# Minibinder mutations against a Flavobacterium DUF4468 protein

A phenylalanine on a loop between two strands is the landmark of this site on the DUF4468 domain-containing protein from an unclassified Flavobacterium. The site also offers a second phenylalanine, several tyrosines and scattered charges. All structures and binding effects described here, however believable, are computed rather than measured.

Target sequence: MKKLLYMLFLISSVSYAQTLSVTPDGLRNPNDPEKTFVVLNLEGKTAKQLFDGSVKYITKNYQNPDKVIKGKIENEYIKFTTHIADFIIIKNSFAKVPITADYTVELNFKDGKVRYEVISLDMYDKSGRYKLHFKGEGAFSGYYIYNNKEELKKPEAKTALENYFNIKIENLLKTLQNPTEDNW

Starting binder: DWKDLLKIAKKILKDVDEGDIKKIKKDMIKLLKQLPKMKKKTDKDDDDEQEILIGIDDVLYNILKNSKNNNLKYLRKVITKIIKVIEKQVKKS

In silico complex, binder last:
């Protein structure tokens, strides 16, 4: 019984190893750089189960879920927006710079799959004076992960940003795989 | 000009050595006011110069906005680091 469960879990984990990469053009699917989304495969789950589990995920992982959910279509779609005051930390030449983020995620549901897309991501210092850009434009407008020649200048910011969203995606997947534990 | 920035930064260090917080912040404002002149002269393809200027602006602005940063030891550490970075830029030019 437990050996069969481990085999099913391992197979599911391989099927659901989806990530977003940080690129000069933003968050991209590493398997198809033109795609800004990943698809989570959850065979045996209905669109209703995936929708309800995603509402549970948002409720557990974000403060004030009634305020963060900006739109939903029952069993089809959720859009949520959040503000994270201490999102990541970057460095300039003189100091650590805490970065605040405002971002929006769209979830789309079908039987057996969820499409996860970060449709906007605004990153900026605590004062709001300087943005963190994916790619520098050669303008005096902020910090950048890649310069305007697409050379990586802030590898720690790339890693932190990838870790943040991929942990969020992993937690969504885990929630959808095991949506309820009603007995305490 | 980087040399003009260096002159102001060294004046701030002198103010730190004198322990005069009001004078330190006044001269930090002078340095901040010089930065837009540098932004217009900086080569748009020199990402490193642009990031240095943004870094100076950001760190001084945060010091001026947050009274928790009125510690003289901290202010000396910050301005000393700014001076070192500007001296490197003066030598490159």
């Amino acid at each position: 019984m437990k050996k069969l469960l481990y085999m099913l879990f391992l197979i599911s984990s391989v099927s659901y190893a989806q990530t977003l990469s940080v690129t000069p053009d933003g968050l991209r699917n590493p398997n198809d750089p033109e795609k800004t989304f990943v698809v989570l495969n959850l065979e045996g789950k209905t669109a209703k189960q995936l929708f309800d589990g995603s509402v549970k995920y948002i409720t557990k992982n974000y403060q004030n879920p009634d305020k963060v959910i900006k739109g939903k279509i029952e069993n089809e779609y959720i859009k949520f927006t959040t503000h994270i005051a201490d999102f990541i930390i970057i460095k300039n030449s003189f100091a650590k710079v805490p970065i605040t983020a405002d971002y929006t995620v769209e979830l789309n549901f079908k039987d057996g799959k969820v499409r996860y897309e970060v449709i906007s991501l605004d990153m900026y210092d605590k004062s709001g004076r300087y943005k963190l850009h994916f790619k520098g434009e050669g303008a005096f407008s902020g910090y950048y992960i890649y310069n305007n020649k697409e050379e990586l200048k802030k590898p720690e910011a790339k890693t932190a940003l990838e870790n943040y969203f991929n942990i969020k995606i992993e937690n969504l997947l885990k929630t959808l795989q095991n949506p309820t534990e009603d007995n305490w | 000009d980087w040399k003009d920035l260096l002159k102001i930064a060294k004046k701030i260090l002198k103010d730190v050595d004198e322990g005069d917080i009001k004078k330190i912040k006044k001269d930090m404002i002078k340095l901040l006011k010089q930065l837009p002149k540098m932004k217009k002269k900086t080569d748009k393809d020199d990402d490193d110069e642009q990031e240095i200027l943004i870094g100076i602006d950001d760190v001084l602005y945060n010091i001026l906005k947050n009274s928790k940063n009125n510690n003289l030891k901290y202010l000396r550490k910050v301005i000393t680091k700014i001076i070192k970075v500007i001296e490197k830029q003066v030598k490159k030019s």

The binder lays helix 3 across the target's Tyr130, Phe140, Tyr143 and Tyr144, while helices 3 and 4 meet the landmark, Phe94. Binder residues discussed here are numbered 85 or lower, and target residues 92 or higher. Each step is compared with the reference, the best design up to that point.

## Step 1: Glu51→Lys and Val59→Ser

Together, Glu51→Lys and Val59→Ser leave the modelled interaction about level, and neither is kept. Position 51 gives up its salt bridge to target Lys154 for a hydrogen bond to Tyr144, close to the like charge of Lys153. Position 59 trades packing against Phe94 for a hydrogen bond to Asn92. The binder also shifts, and the gains and losses may cancel.

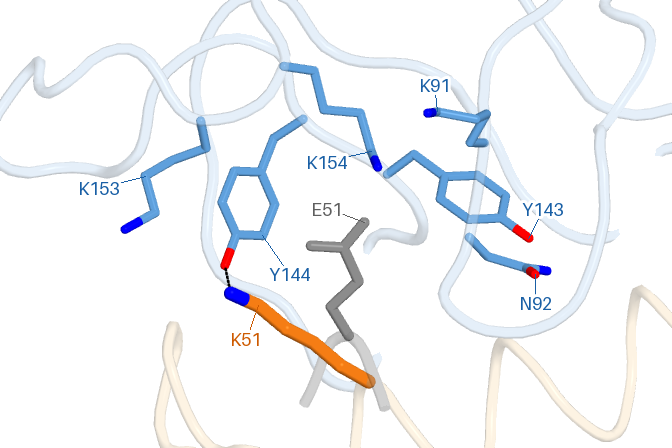
Glu51→Lys, with the old side chain gray, the new one orange, and target residues including Tyr144, Lys153 and Lys154 blue. The close-ups each come from a single predicted structure, whose polar contacts are dashed; the text goes by what most predictions agree on, which may be fewer bonds.

## Step 2: Val85→Leu

Val85→Leu is computed to be favorable and enters the reference. Both side chains reach from helix 4 to target Phe94, but the longer leucine probably fits the ring more closely. Elsewhere, binder Asp47 exchanges its Tyr144 contacts for a salt bridge to Lys153.

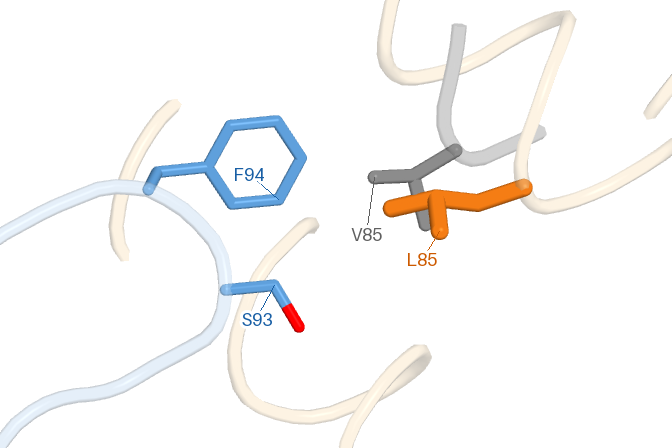
Val85→Leu beside target Ser93 and Phe94.

## Step 3: Tyr61→His

Tyr61→His makes little difference to predicted binding and is set aside. Either ring rests against target Arg129, which suggests that the smaller one does much the same job.

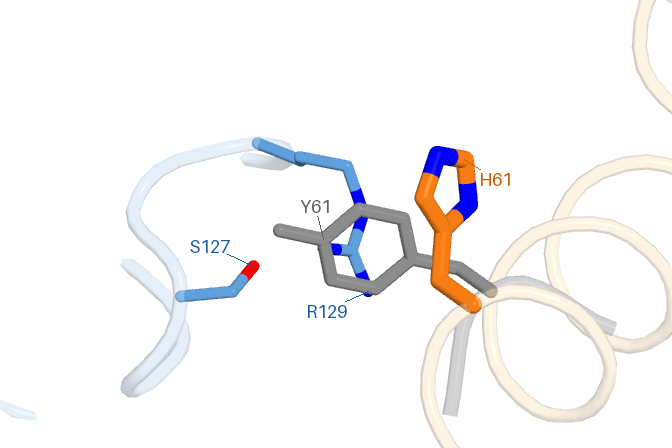
Tyr61→His with target Ser127 and Arg129.

## Step 4: Ile56→Val, Asp58→Glu and Tyr61→Asp

Combining Ile56→Val, Asp58→Glu and Tyr61→Asp gives a poorer predicted binder, so the reference stands. Val56 still touches target Phe94, Glu58 adds a hydrogen bond to Tyr143, and Asp61 forms a salt bridge with Arg129. These contacts do not readily explain the decline. A smaller side chain at 56, a longer acid near target Asp125, or binder Lys65 approaching the positive Arg129 could each contribute.

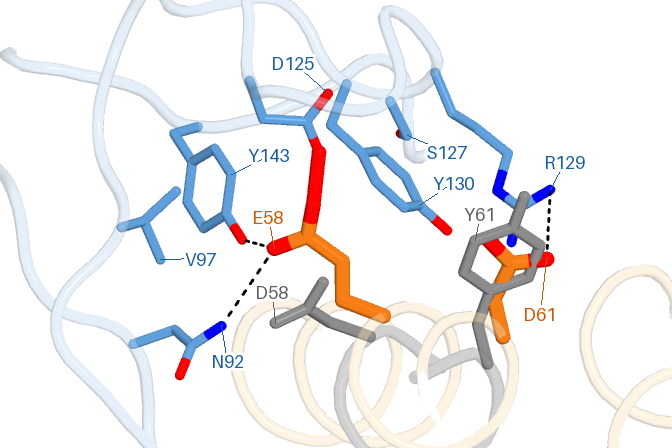
Asp58→Glu and Tyr61→Asp with target Asn92, Asp125, Arg129, Tyr130 and Tyr143.

## Step 5: Gly55→Asp, Tyr61→His and Ile82→Met

With Gly55→Asp, Tyr61→His and Ile82→Met, the modelled interaction gets stronger, and all three carry forward. Gly55, on helix 3, only grazes the target. Aspartate lies against Asn92, Ser93 and Phe94 and hydrogen-bonds to both the backbone and side chain of Ser93. His61 keeps the Arg129 contact and Met82 the Phe94 contact. The new bonds are a plausible source of the gain, although this step cannot separate the mutations.

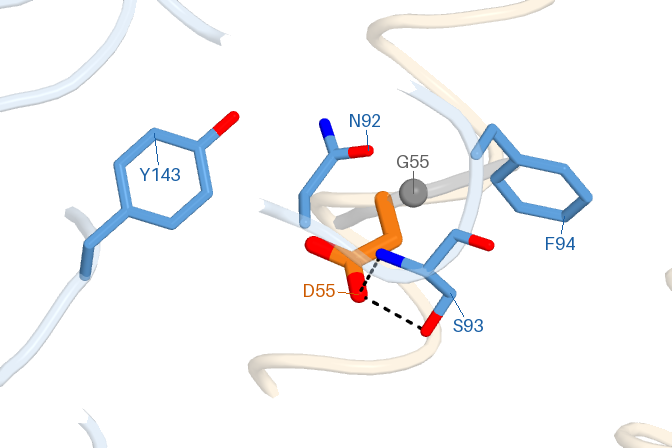
Gly55→Asp beside target Asn92, Ser93 and Phe94.

## Step 6: Glu51→Arg

Glu51→Arg is computed to be roughly neutral and is not adopted. Glutamate's hydrogen bond to target Tyr144 and salt bridge to Lys154 give way to a hydrogen bond to Ser93. As in step 1, this position appears to tolerate a charge reversal, perhaps because a long polar side chain can find another partner.

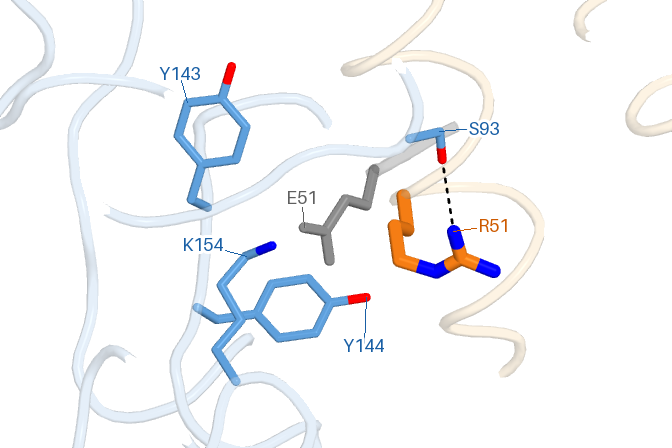
Glu51→Arg with target Ser93, Tyr144 and Lys154.

## Step 7: Asp43→Thr and Asp55→Thr

The pair Asp43→Thr and Asp55→Thr is expected to hurt badly and is discarded. Position 43, in a binder loop, has no lasting target contact in either form. Thr55 still sits against target residues 92 to 94 but loses the hydrogen bonds to Ser93. Binder Ile56 also leaves Phe94, and Asp58 loses its bond to Asn92. Position 55 is the likelier cause, suggesting that filling this space is no substitute for bonding to Ser93.

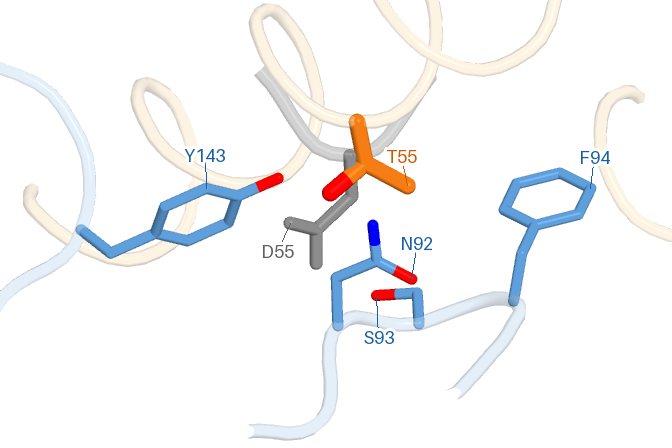
Asp55→Thr beside target Asn92, Ser93 and Phe94.

## Step 8: Asp47→Asn

Predicted binding hardly moves with Asp47→Asn, so aspartate stays. The amide retains the contacts with target Tyr144, Asn147 and Asn148 while dropping those with Gly136 and Gly138. A negative charge seems dispensable at this end of helix 3.

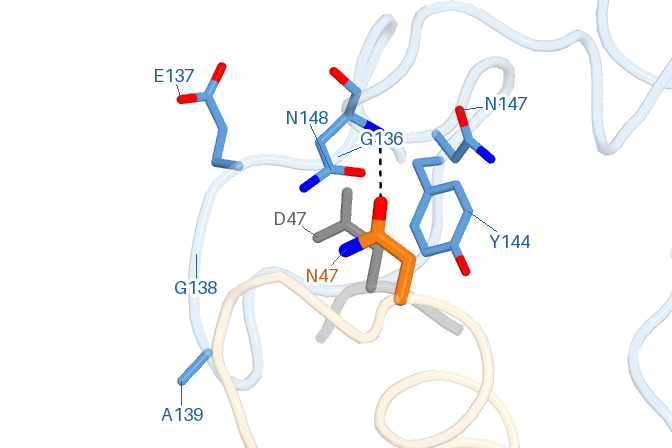
Asp47→Asn with target Gly138, Tyr144, Asn147 and Asn148.

## Step 9: Asp57→Ser, Asp58→Glu and Lys81→Phe

Asp57→Ser, Asp58→Glu and Lys81→Phe produce a much poorer predicted binder and are rejected. Positions 57 and 58 both lose salt bridges to target Arg129, although Ser57 still bonds to Tyr130. Glu58 also loses the bond to Asn92 while remaining near the negative Asp125. On helix 4, Phe81 touches Phe94 but cannot replace lysine's hydrogen bond to the Ser93 backbone. These polar losses probably add up.

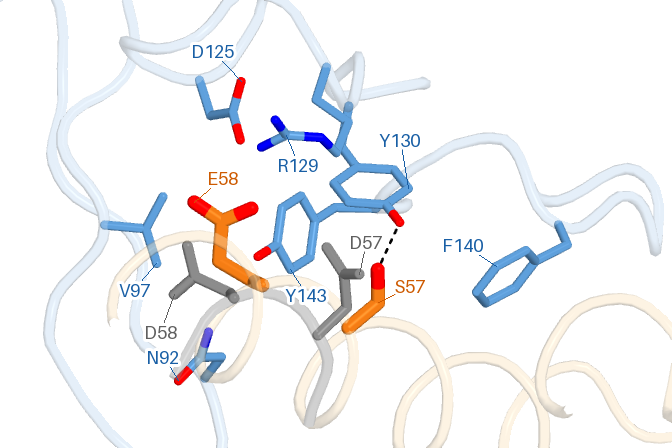
Asp57→Ser and Asp58→Glu with target Asn92, Asp125, Arg129 and Tyr130.

## Step 10: Lys39→Thr and Leu53→Met

Lys39→Thr with Leu53→Met is expected neither to help nor to hurt appreciably, and the reference is unchanged. Both positions, on helices 2 and 3 respectively, contact target Phe140 before and after. That ring seems to accept some variety in its neighbors.

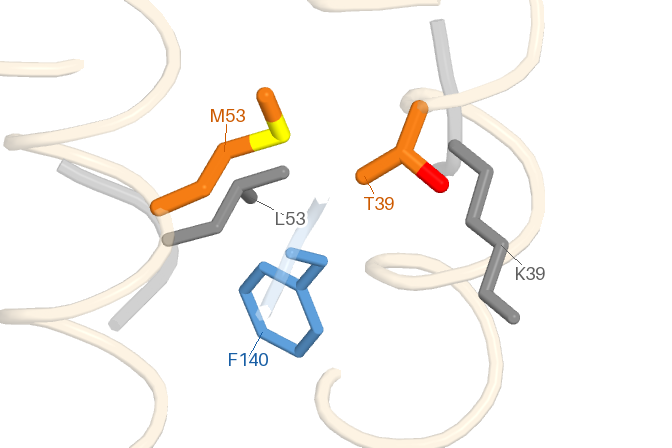
Lys39→Thr and Leu53→Met around target Phe140.

## Step 11: Lys39→Ala and Lys65→Phe

The design carrying Lys39→Ala and Lys65→Phe is a better predicted binder and becomes the reference. Ala39 keeps the contact with target Phe140, while neither residue at 65 engages the target consistently. Binder Asp47 gains a salt bridge to Lys153 but leaves Asn148, and His61 gains a hydrogen bond to Arg129 as Asp58 loses its salt bridge there. Removing two positive charges may suit a site rich in basic residues, but the contacts offer no clear explanation.

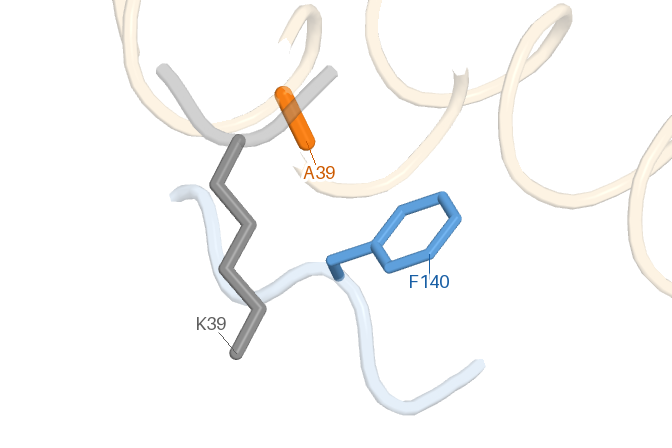
Lys39→Ala beside target Phe140.

## Step 12: Ile54→Ser

Ile54→Ser is computed to be unfavorable and is dropped. Isoleucine nestles against target Phe140, Gly142 and Tyr143. Serine instead touches Tyr130, with hydrogen bonds to that residue and the Phe140 backbone. These apparently fail to repay the lost hydrophobic packing in the middle of helix 3.

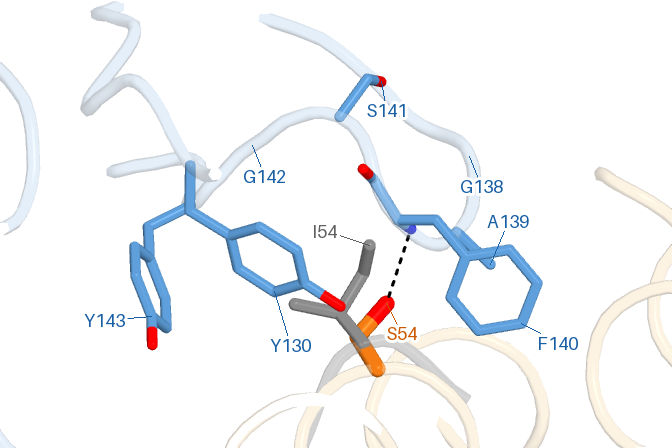
Ile54→Ser with target Tyr130, Phe140, Gly142 and Tyr143.

## Step 13: Ile56→Ala

After Ile56→Ala the modelled interaction gets weaker, so isoleucine remains. Alanine's methyl group scarcely reaches target Phe94, probably leaving the ring less well covered. Contacts made by binder Asp45 and Asp47 also change.

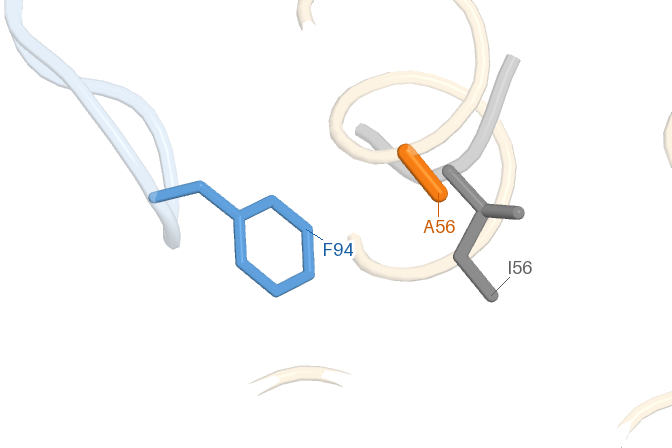
Ile56→Ala beside target Phe94.

## Step 14: Ile56→Ala and Asp58→Gln

Ile56→Ala plus Asp58→Gln is computed to be strongly unfavorable, and neither is retained. Ala56 does touch target Phe94 in this model. Gln58 replaces the like-charge approach to Asp125 with a hydrogen bond, but loses the bonds to Tyr143 and Tyr130. The decline exceeds that of Ile56→Ala alone, which implicates glutamine despite the apparent relief of repulsion.

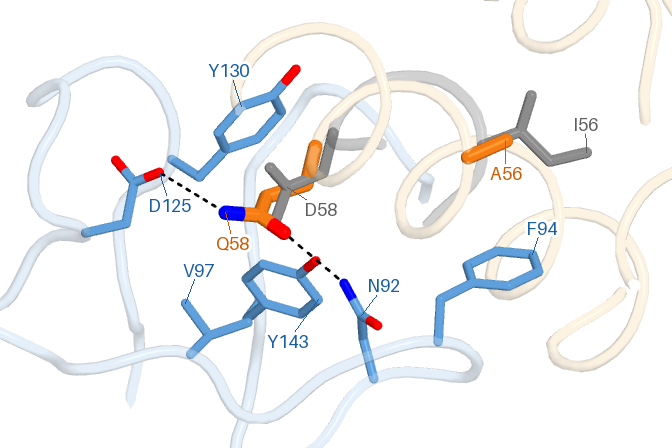
Ile56→Ala and Asp58→Gln with target Asn92, Phe94, Asp125 and Tyr143.

## Step 15: Asp15→Asn, Ile54→Ser and Asp58→Gln

Asp15→Asn, Ile54→Ser and Asp58→Gln are together expected to hurt severely, leaving the reference in place. Position 15, on helix 1, makes no persistent target contact, and Ser54 only brushes the surface. Gln58 hydrogen-bonds to target Asn92, Asp125 and Tyr143, so a missing Tyr143 bond cannot be a general explanation for glutamine's poor showing.

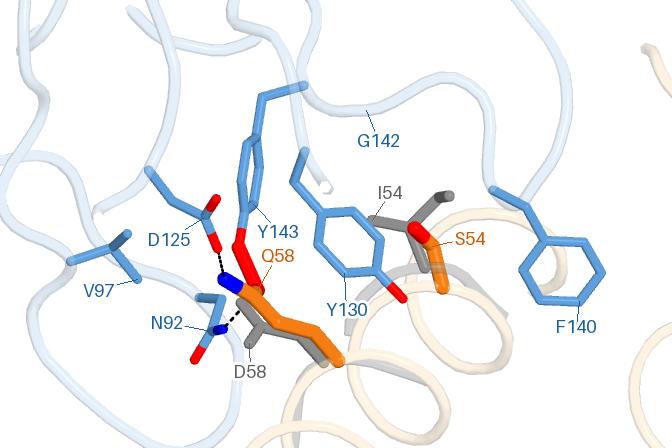
Ile54→Ser and Asp58→Gln with target Asp125, Tyr130, Phe140 and Tyr143.

## Step 16: Asp27→Asn, Ile54→Ser and Asp58→Gln

With Asp27→Asn, Ile54→Ser and Asp58→Gln, the modelled interaction gets far weaker, and the set is rejected. Position 27, on helix 2, has no regular target partner. Ser54 touches target Ala139 and bonds to the Phe140 backbone, while Gln58 again bonds to Asn92, Asp125 and Tyr143. Both this step and step 15 fare worse than Ile54→Ser alone, pointing to their shared glutamine, whose extra length may fit poorly.

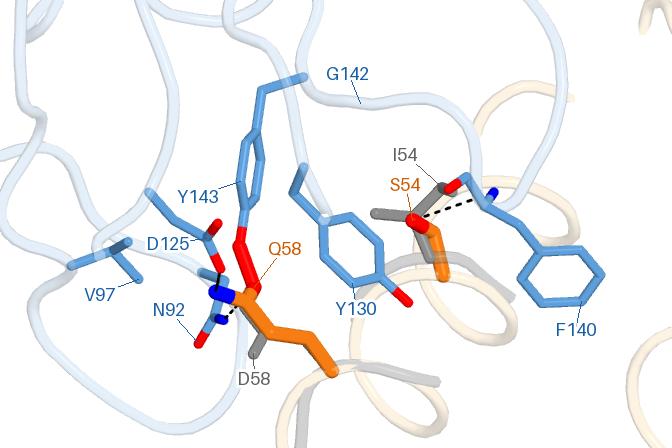
Ile54→Ser and Asp58→Gln with target Asn92, Asp125, Phe140 and Tyr143.

## Combined mutations: Lys39→Ala, Gly55→Asp, Tyr61→His, Lys65→Phe, Ile82→Met and Val85→Leu

The best design is the reference from step 11, which also carries the mutations of steps 2 and 5. It is a far better predicted binder than the start, and its interface is modelled with confidence.

Final binder: DWKDLLKIAKKILKDVDEGDIKKIKKDMIKLLKQLPKMAKKTDKDDDDEQEILIDIDDVLHNILFNSKNNNLKYLRKVITKMIKLIEKQVKKS

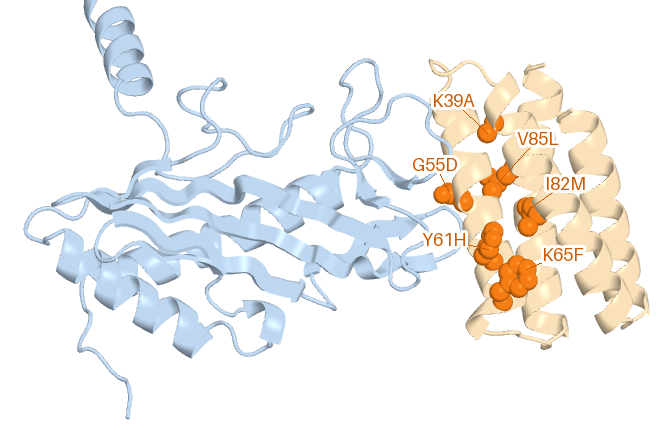
The final complex, with the target pale blue, the binder pale orange and side chains that differ from the start as orange spheres.

## What this target wants

The predictions favor hydrophobic cover for both target phenylalanines. Binder Ile56, Val59, Val78, Met82, Leu85 and the chain of Lys81 surround Phe94. Leu35, Pro36, Ala39, Leu53 and Ile54 meet Phe140. Single mutations support bulky aliphatic side chains at 54 and 56, and leucine over valine at 85.

Among polar positions, the models favor aspartate at 55 to bond with target Ser93, and at 58 to bond with Asn92 and Tyr143. Binder Asp57, facing Tyr130, and Lys81, bonding to the Ser93 backbone, also look worth keeping, though the evidence for all four comes from combined mutations. Positions 47, 51 and 61 appear more permissive.

The predictions argue against small residues at 54 or 56, threonine at 55, and lengthening Asp58 to glutamate or glutamine, even where the replacement adds a hydrogen bond or removes a nearby like charge.